Engineer: The target is an invasion associated locus B family protein from the Rhizobium/Agrobacterium group: MDRLLKHTLLAACLLYMPFGANAAPVEWGNFGNWSVAVEPDRNFGCYVALRSKGDTILHFGMDLATEFPRFYLLLRNEKWKSLEDEKVYPLLFTFDSKKPLEVEAIASVSETSQDLAIGKLGGKFIVEAQKSSQLRITYADKEVANLPLEGAATAFYEMRACQDKTEETLRKSRNEAKQQDPFAKKP

The starting design is a 94-residue minibinder: MSKRKGGELTREDVEEVAEEEGISPEEVFRLYRESDLVFVDAFVEIMLKVDEVDDVSDEEAAQRILGRTREPLGYLSVSLQLNLIRLFLKVMMN

Predicted structure:
Amino acid sequence: MDRLLKHTLLAACLLYMPFGANAAPVEWGNFGNWSVAVEPDRNFGCYVALRSKGDTILHFGMDLATEFPRFYLLLRNEKWKSLEDEKVYPLLFTFDSKKPLEVEAIASVSETSQDLAIGKLGGKFIVEAQKSSQLRITYADKEVANLPLEGAATAFYEMRACQDKTEETLRKSRNEAKQQDPFAKKP
Amino acid sequence: MSKRKGGELTREDVEEVAEEEGISPEEVFRLYRESDLVFVDAFVEIMLKVDEVDDVSDEEAAQRILGRTREPLGYLSVSLQLNLIRLFLKVMMN
Repeated sequence: MDRLLKHTLLAACLLYMPFGANAAPVEWGNFGNWSVAVEPDRNFGCYVALRSKGDTILHFGMDLATEFPRFYLLLRNEKWKSLEDEKVYPLLFTFDSKKPLEVEAIASVSETSQDLAIGKLGGKFIVEAQKSSQLRITYADKEVANLPLEGAATAFYEMRACQDKTEETLRKSRNEAKQQDPFAKKP
Repeated sequence: MSKRKGGELTREDVEEVAEEEGISPEEVFRLYRESDLVFVDAFVEIMLKVDEVDDVSDEEAAQRILGRTREPLGYLSVSLQLNLIRLFLKVMMN
């Protein structure tokens, strides 16, 4: 029953989302401090979001809107007002007590959000988040985020399931459109 | 601006695979785009196994991905699959 309800709701959301607007993410599920959702603005890539103990939220997923799909990791905080668009901010990522990782984040500022985008970790984040209990992120010795990583494996499994289902739904929608269009010979 | 486009995959990378496989660069790109989500799925599954993955070379990662893609992409040669996976890893590791 829950699977059928999720399939119906997901299909309806994908079909009725307006083009050119910032469509809201479509929720897949919540798993402790993690949540999983579909991001329409990244061509329906699924992502995980991890709530910090403060106000910072970490997002990790696949960007399927780019010419070559890639992982993205971004940090978002509604209280950030001073980021300079496209500026590089050097961050330190510390997993548990391990040696801090130096990463470069690029600010992305819009009317609705200020994000720090990190491109360097990719799939390494998936591995490290499962191996660690905590991720602490700092900028010039100031705390940016303090993230409990419990439940990461479940969150990533659910992100994969989310993507599999989203792909199936989109494929079925395209096939049904072809059957109803007597002039369709391609896509 | 280049920092926000897909990965660091270059025209030269695609042309090198095309030359090796004896097909056009446009066909390499098309086959990559048809296969990328299969590669993503395989990559995520491999990364979910909390073994010594961060000690694994790019070539070992490519072989593990191939082990998962061989059946669903069985219409492609193993050589071509492996070369497309190497392009994919160049994107995902940068």

How does it sit?

Analyst: The structures and all shifts in binding are predictions, not measurements. The binder's second helix supplies most of the interface. Its F29 and Y32 rest on target loop residue F68, its middle covers target strand residues M62 and F71, and its D41 and E45 form salt bridges with target R160.

Engineer: Binder loop residue E52 has no lasting contact. In the model, does E52->D tighten or loosen the complex?

Analyst: It tightens the modelled complex greatly and is carried forward. The binder shifts, bringing its V44 and L48 onto target I126. That repacking may help, since D52's own position, near the like-charged target E128, explains no gain.

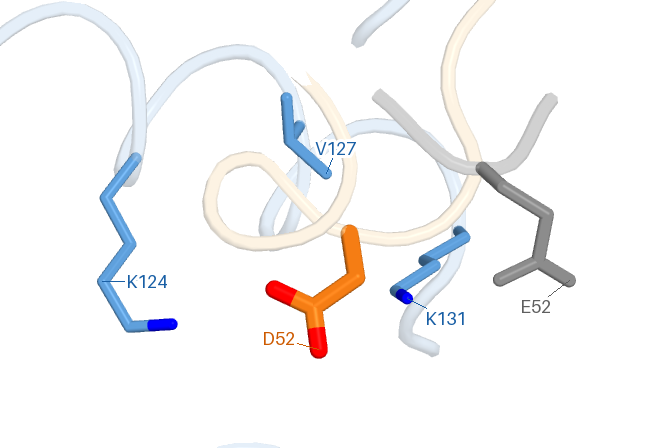
E52->D, with the old binder overlaid on the new pose, shows the old side chain in gray, the new in orange, and target K124, V127 and K131 in blue. Throughout, dashed lines are the polar contacts of just the one model drawn; the description keeps to bonds found in a majority of the models.

Engineer: Binder D41 and E45 both pair with target R160. Does D41->Y/E45->K make the association less stable?

Analyst: Yes, far less stable in the prediction, with no reliable pose. Removing both acids and adding a positive charge near an arginine probably hurts, though neither change is isolated.

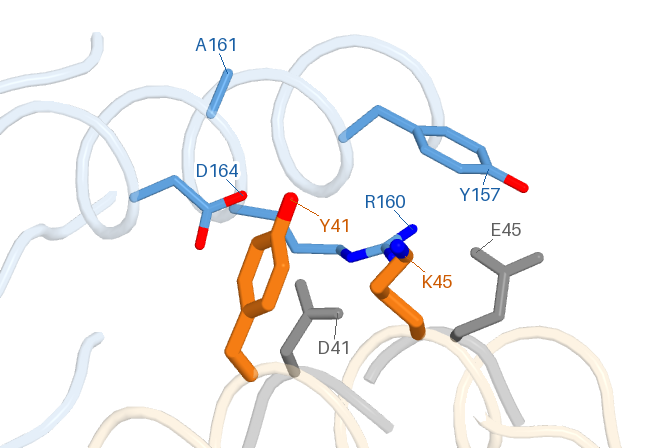
D41->Y/E45->K is overlaid on the earlier pose, beside target Y157, R160, A161 and D164.

Engineer: If E45->F alone replaced that partner of target R160, would the complex be more or less stable?

Analyst: Less stable, as modelled. The phenylalanine finds no steady partner, so apparently nothing repays the lost salt bridge.

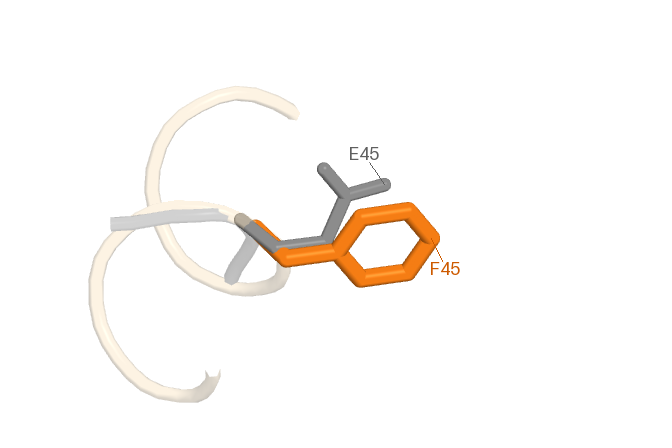
E45->F is shown with the old binder overlaid on the new pose.

Engineer: Binder D36, in the second helix, only grazes target P69. Does D36->W tighten or loosen the complex?

Analyst: It tightens the computed complex greatly, joining D52 in the best design so far. The pose shifts, and the tryptophan lies against target M62, L64, P69, R70 and F71. Its broad ring probably buries a largely nonpolar patch that suits a small acid poorly.

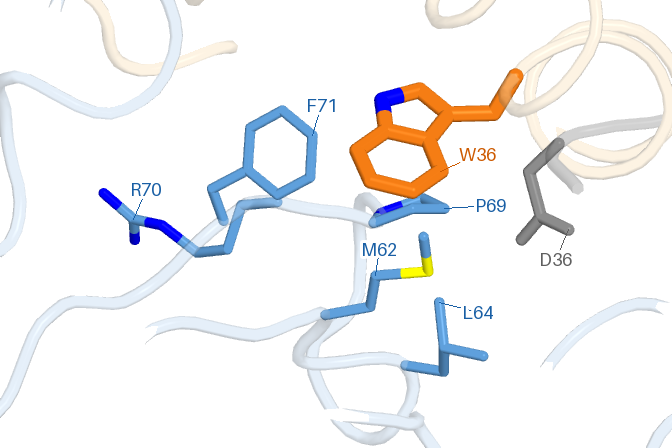
D36->W is shown with target M62, L64, P69, R70 and F71.

Engineer: Binder D52 now pairs with target K124, still near target E128. Does D52->V make the association less stable?

Analyst: No, predicted stability is about the same, so D52 stays. Valine makes no lasting contact, and losing an attraction and a repulsion together may even out.

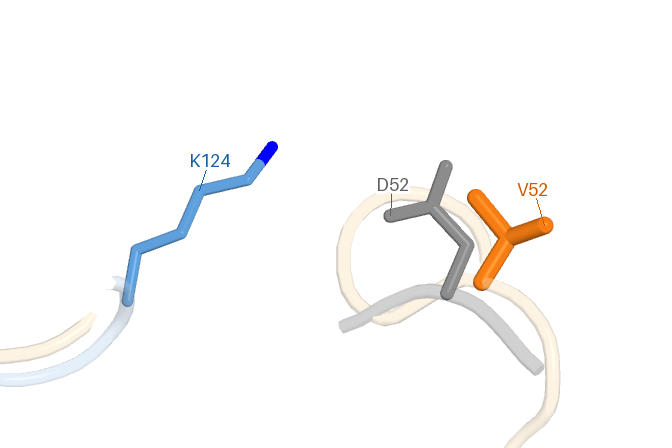
D52->V is shown with target K124.

Engineer: With the larger D52->L replacing that same salt bridge, would the complex be more or less stable?

Analyst: About equally stable in the model. Leucine also finds no partner. Perhaps the earlier gain owes more to removing glutamate than to adding aspartate.

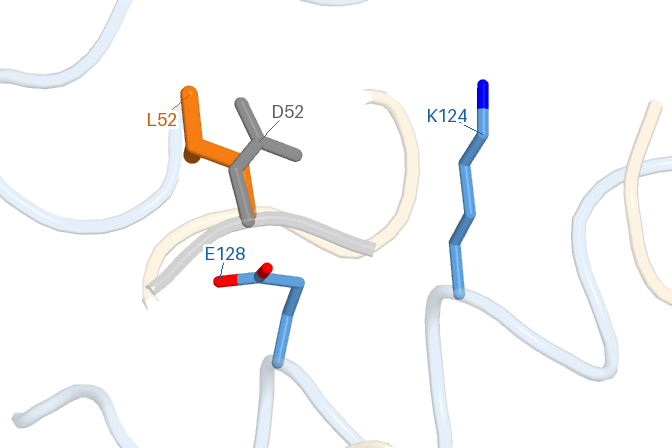
D52->L is shown with target K124 and E128.

Engineer: Binder loop residue L9 touches target F68, and binder F29 touches target E67 and F68. Does L9->E/F29->Y tighten or loosen the complex?

Analyst: Neither; the modelled complex is about as stable. Binder Y29 keeps the packing and hydrogen-bonds to target E67. Binder E9 leaves target F68, but neighbouring T10 moves in, possibly compensating.

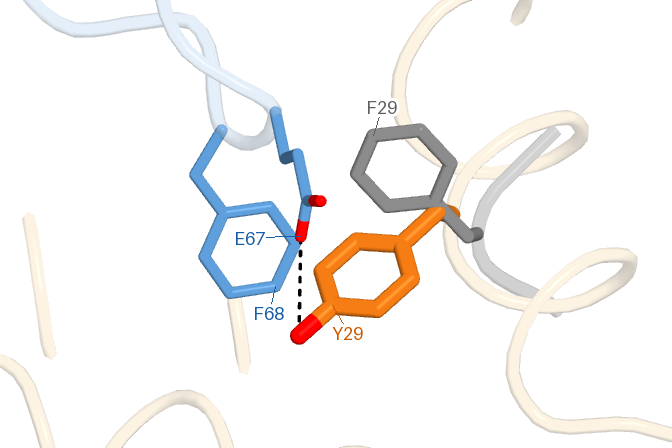
F29->Y is shown with target E67 and F68.

Engineer: Binder R33, in the second helix, hydrogen-bonds to the backbone of target L64, T66 and E67 and leans on P69. Does R33->V make the association less stable?

Analyst: No, computed stability is about the same, and R33 stays. Valine keeps only the P69 contact, suggesting that those hydrogen bonds bring little net benefit over bonds to water.

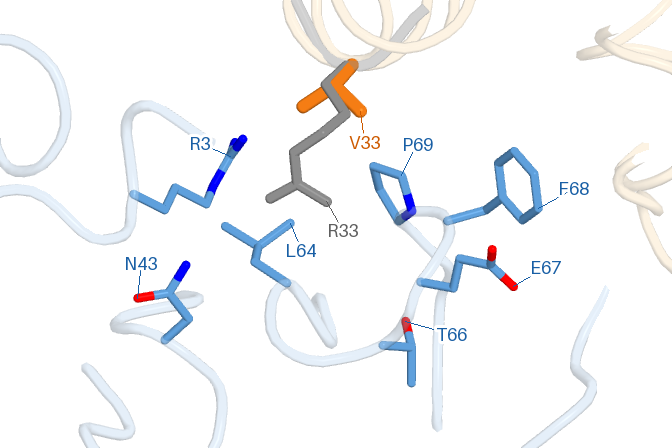
R33->V is shown with target residues including L64, T66, E67 and P69.

Engineer: Further along that helix, F43 lies against target G123. With F43->I, would the complex be more or less stable?

Analyst: Less stable, by prediction. Isoleucine makes no steady contact, and binder D52 loses its bridge to target K124. Glycine has no side chain, so reaching it may take the longer, flat ring.

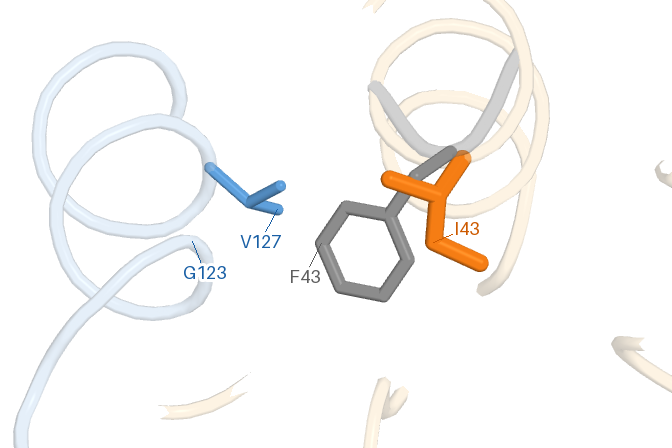
F43->I is shown with target G123 and V127.

Engineer: Binder W36 covers the patch around target P69, and binder V44 touches target I126. Does W36->E/V44->Q tighten or loosen the complex?

Analyst: It loosens the modelled complex greatly. Binder E36 only brushes target M62 and P69, while Q44 keeps target I126 and hydrogen-bonds to target Q130. Losing the ring is the likelier cause, though the changes are not separated.

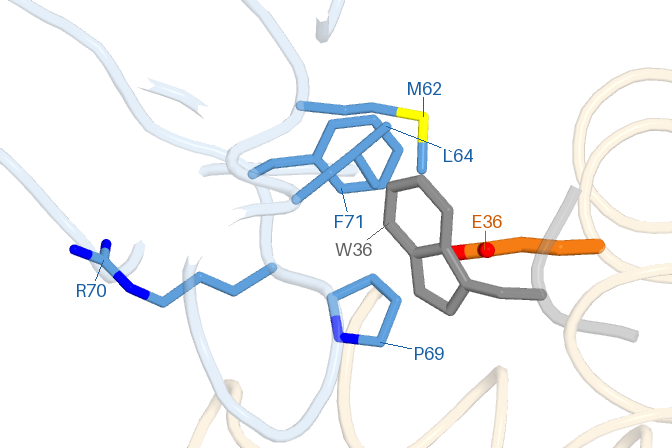
W36->E is shown with target M62, L64, P69, R70 and F71.

Engineer: Binder F43 meets target G123, and binder loop residue D54 pairs with target K124. Does F43->I/D54->A make the association less stable?

Analyst: Yes, it is predicted to be less stable. Neither new side chain holds a contact, and target K124 also loses binder D52. Since F43->I hurts alone, the share of D54->A is unclear.

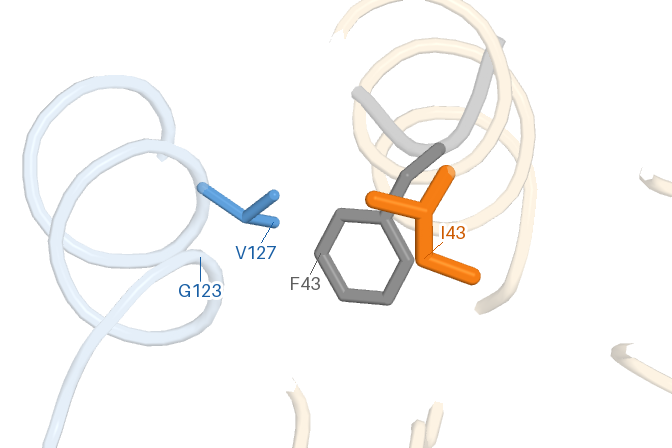
F43->I is shown beside target G123 and V127.

Engineer: Binder loop residue K5 has no steady partner, while M47, in the second helix, touches target V127 and makes a backbone hydrogen bond to target K131. With K5->E/M47->Y, would the complex be more or less stable?

Analyst: Less stable, as computed. Tyrosine keeps both contacts and E5 stays free. Binder D52 loses target K124, but that loss is tolerated in other variants, so the contacts leave this unexplained.

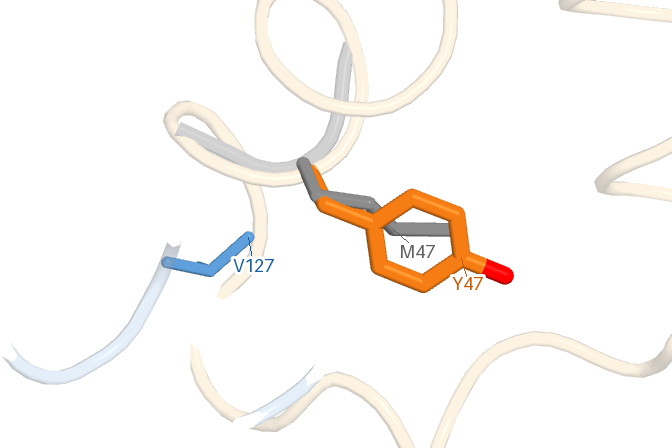
M47->Y is shown with target V127.

Engineer: Binder L9 and F29 both rest on target F68, with F29 also against target E67. Does L9->I/F29->K tighten or loosen the complex?

Analyst: It tightens the predicted complex, and both changes enter the best design so far. Both residues still touch F68, and K29 takes over from binder R11 in a salt bridge with E67. Lysine plausibly suits this spot, offering carbons to the ring and charge to the acid, but I9 may contribute too.

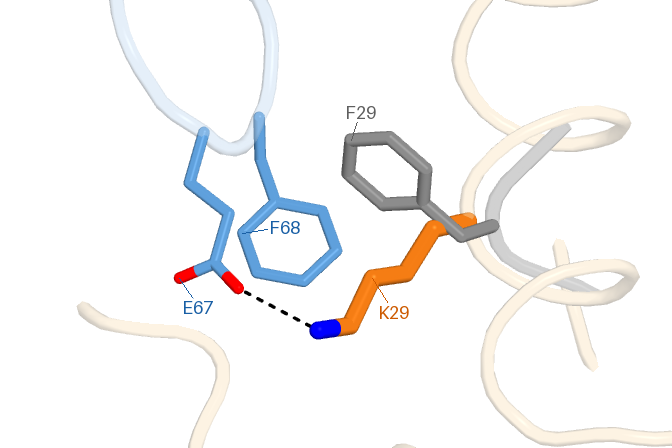
F29->K is shown with target E67 and F68.

Engineer: In the second helix, Y32 touches target F68 and P69, and L37 touches target M62, R160 and Q163. Does Y32->V/L37->H make the association less stable?

Analyst: Yes, far less stable in the model. The pose shifts, binder V32 loses target F68, and H37 leaves target M62 and hydrogen-bonds to target D164. The lost nonpolar packing probably outweighs that bond, though either change could dominate.

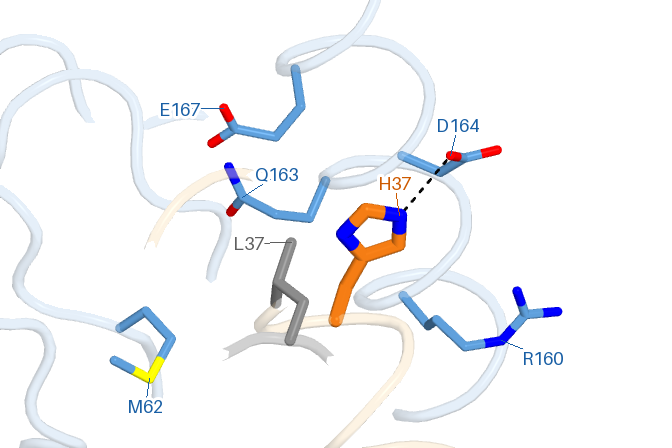
L37->H is shown with target M62, R160, Q163, D164 and E167.

Engineer: Binder T69, in the third helix, has no lasting target contact. With T69->V, would the complex be more or less stable?

Analyst: About equally stable by prediction, so T69 stays. Valine makes no contact either, as expected for a position outside the interface.

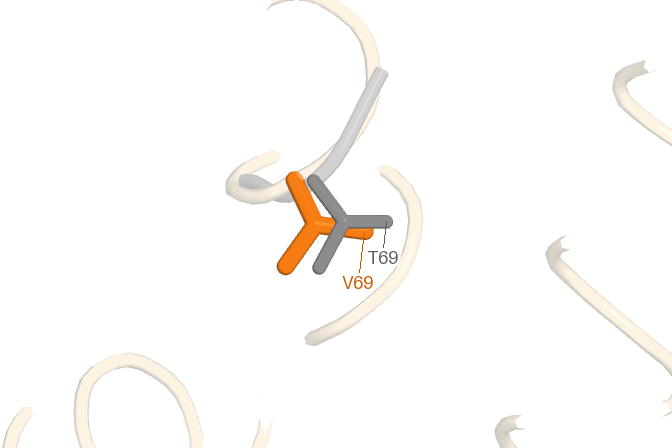
T69->V is shown with no target residue close enough to draw.

Engineer: Which design is best overall?

Analyst: The one carrying L9->I/F29->K/D36->W/E52->D, which has a confidently modelled interface and is predicted to bind far better than the start: MSKRKGGEITREDVEEVAEEEGISPEEVKRLYRESWLVFVDAFVEIMLKVDDVDDVSDEEAAQRILGRTREPLGYLSVSLQLNLIRLFLKVMMN

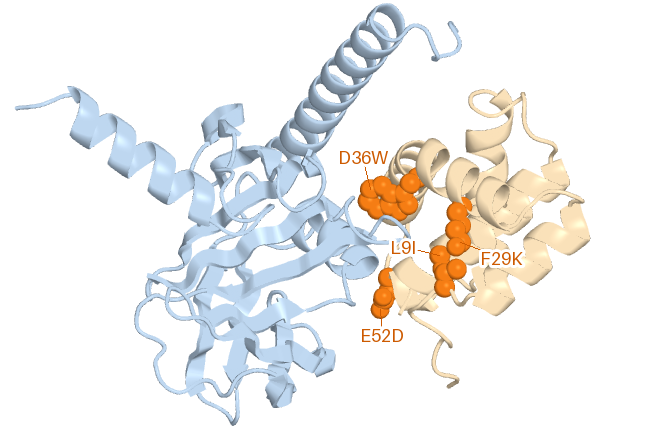
The final complex has the target in pale blue, the binder in pale orange, and side chains that differ from the start as orange spheres.

Engineer: What does this target want from a binder?

Analyst: The predictions favor broad nonpolar packing along the binder's second helix: tryptophan at 36 over the patch around target P69, and phenylalanine at 43 against target G123. Paired changes also support keeping binder Y32 and L37, and placing I9 and K29 around target F68, with the lysine reaching target E67.

They favor acids at binder 41 and 45, near target R160, although E45 has no steady contact in the final model. At binder 52, aspartate is preferred to glutamate, while valine and leucine do about as well as aspartate. Binder 33 and 69 tolerate valine.

They disfavor stripping the acids near target R160, shrinking the aromatics at binder 32, 36 and 43, and trading nonpolar packing for polar groups, even when a new hydrogen bond appears.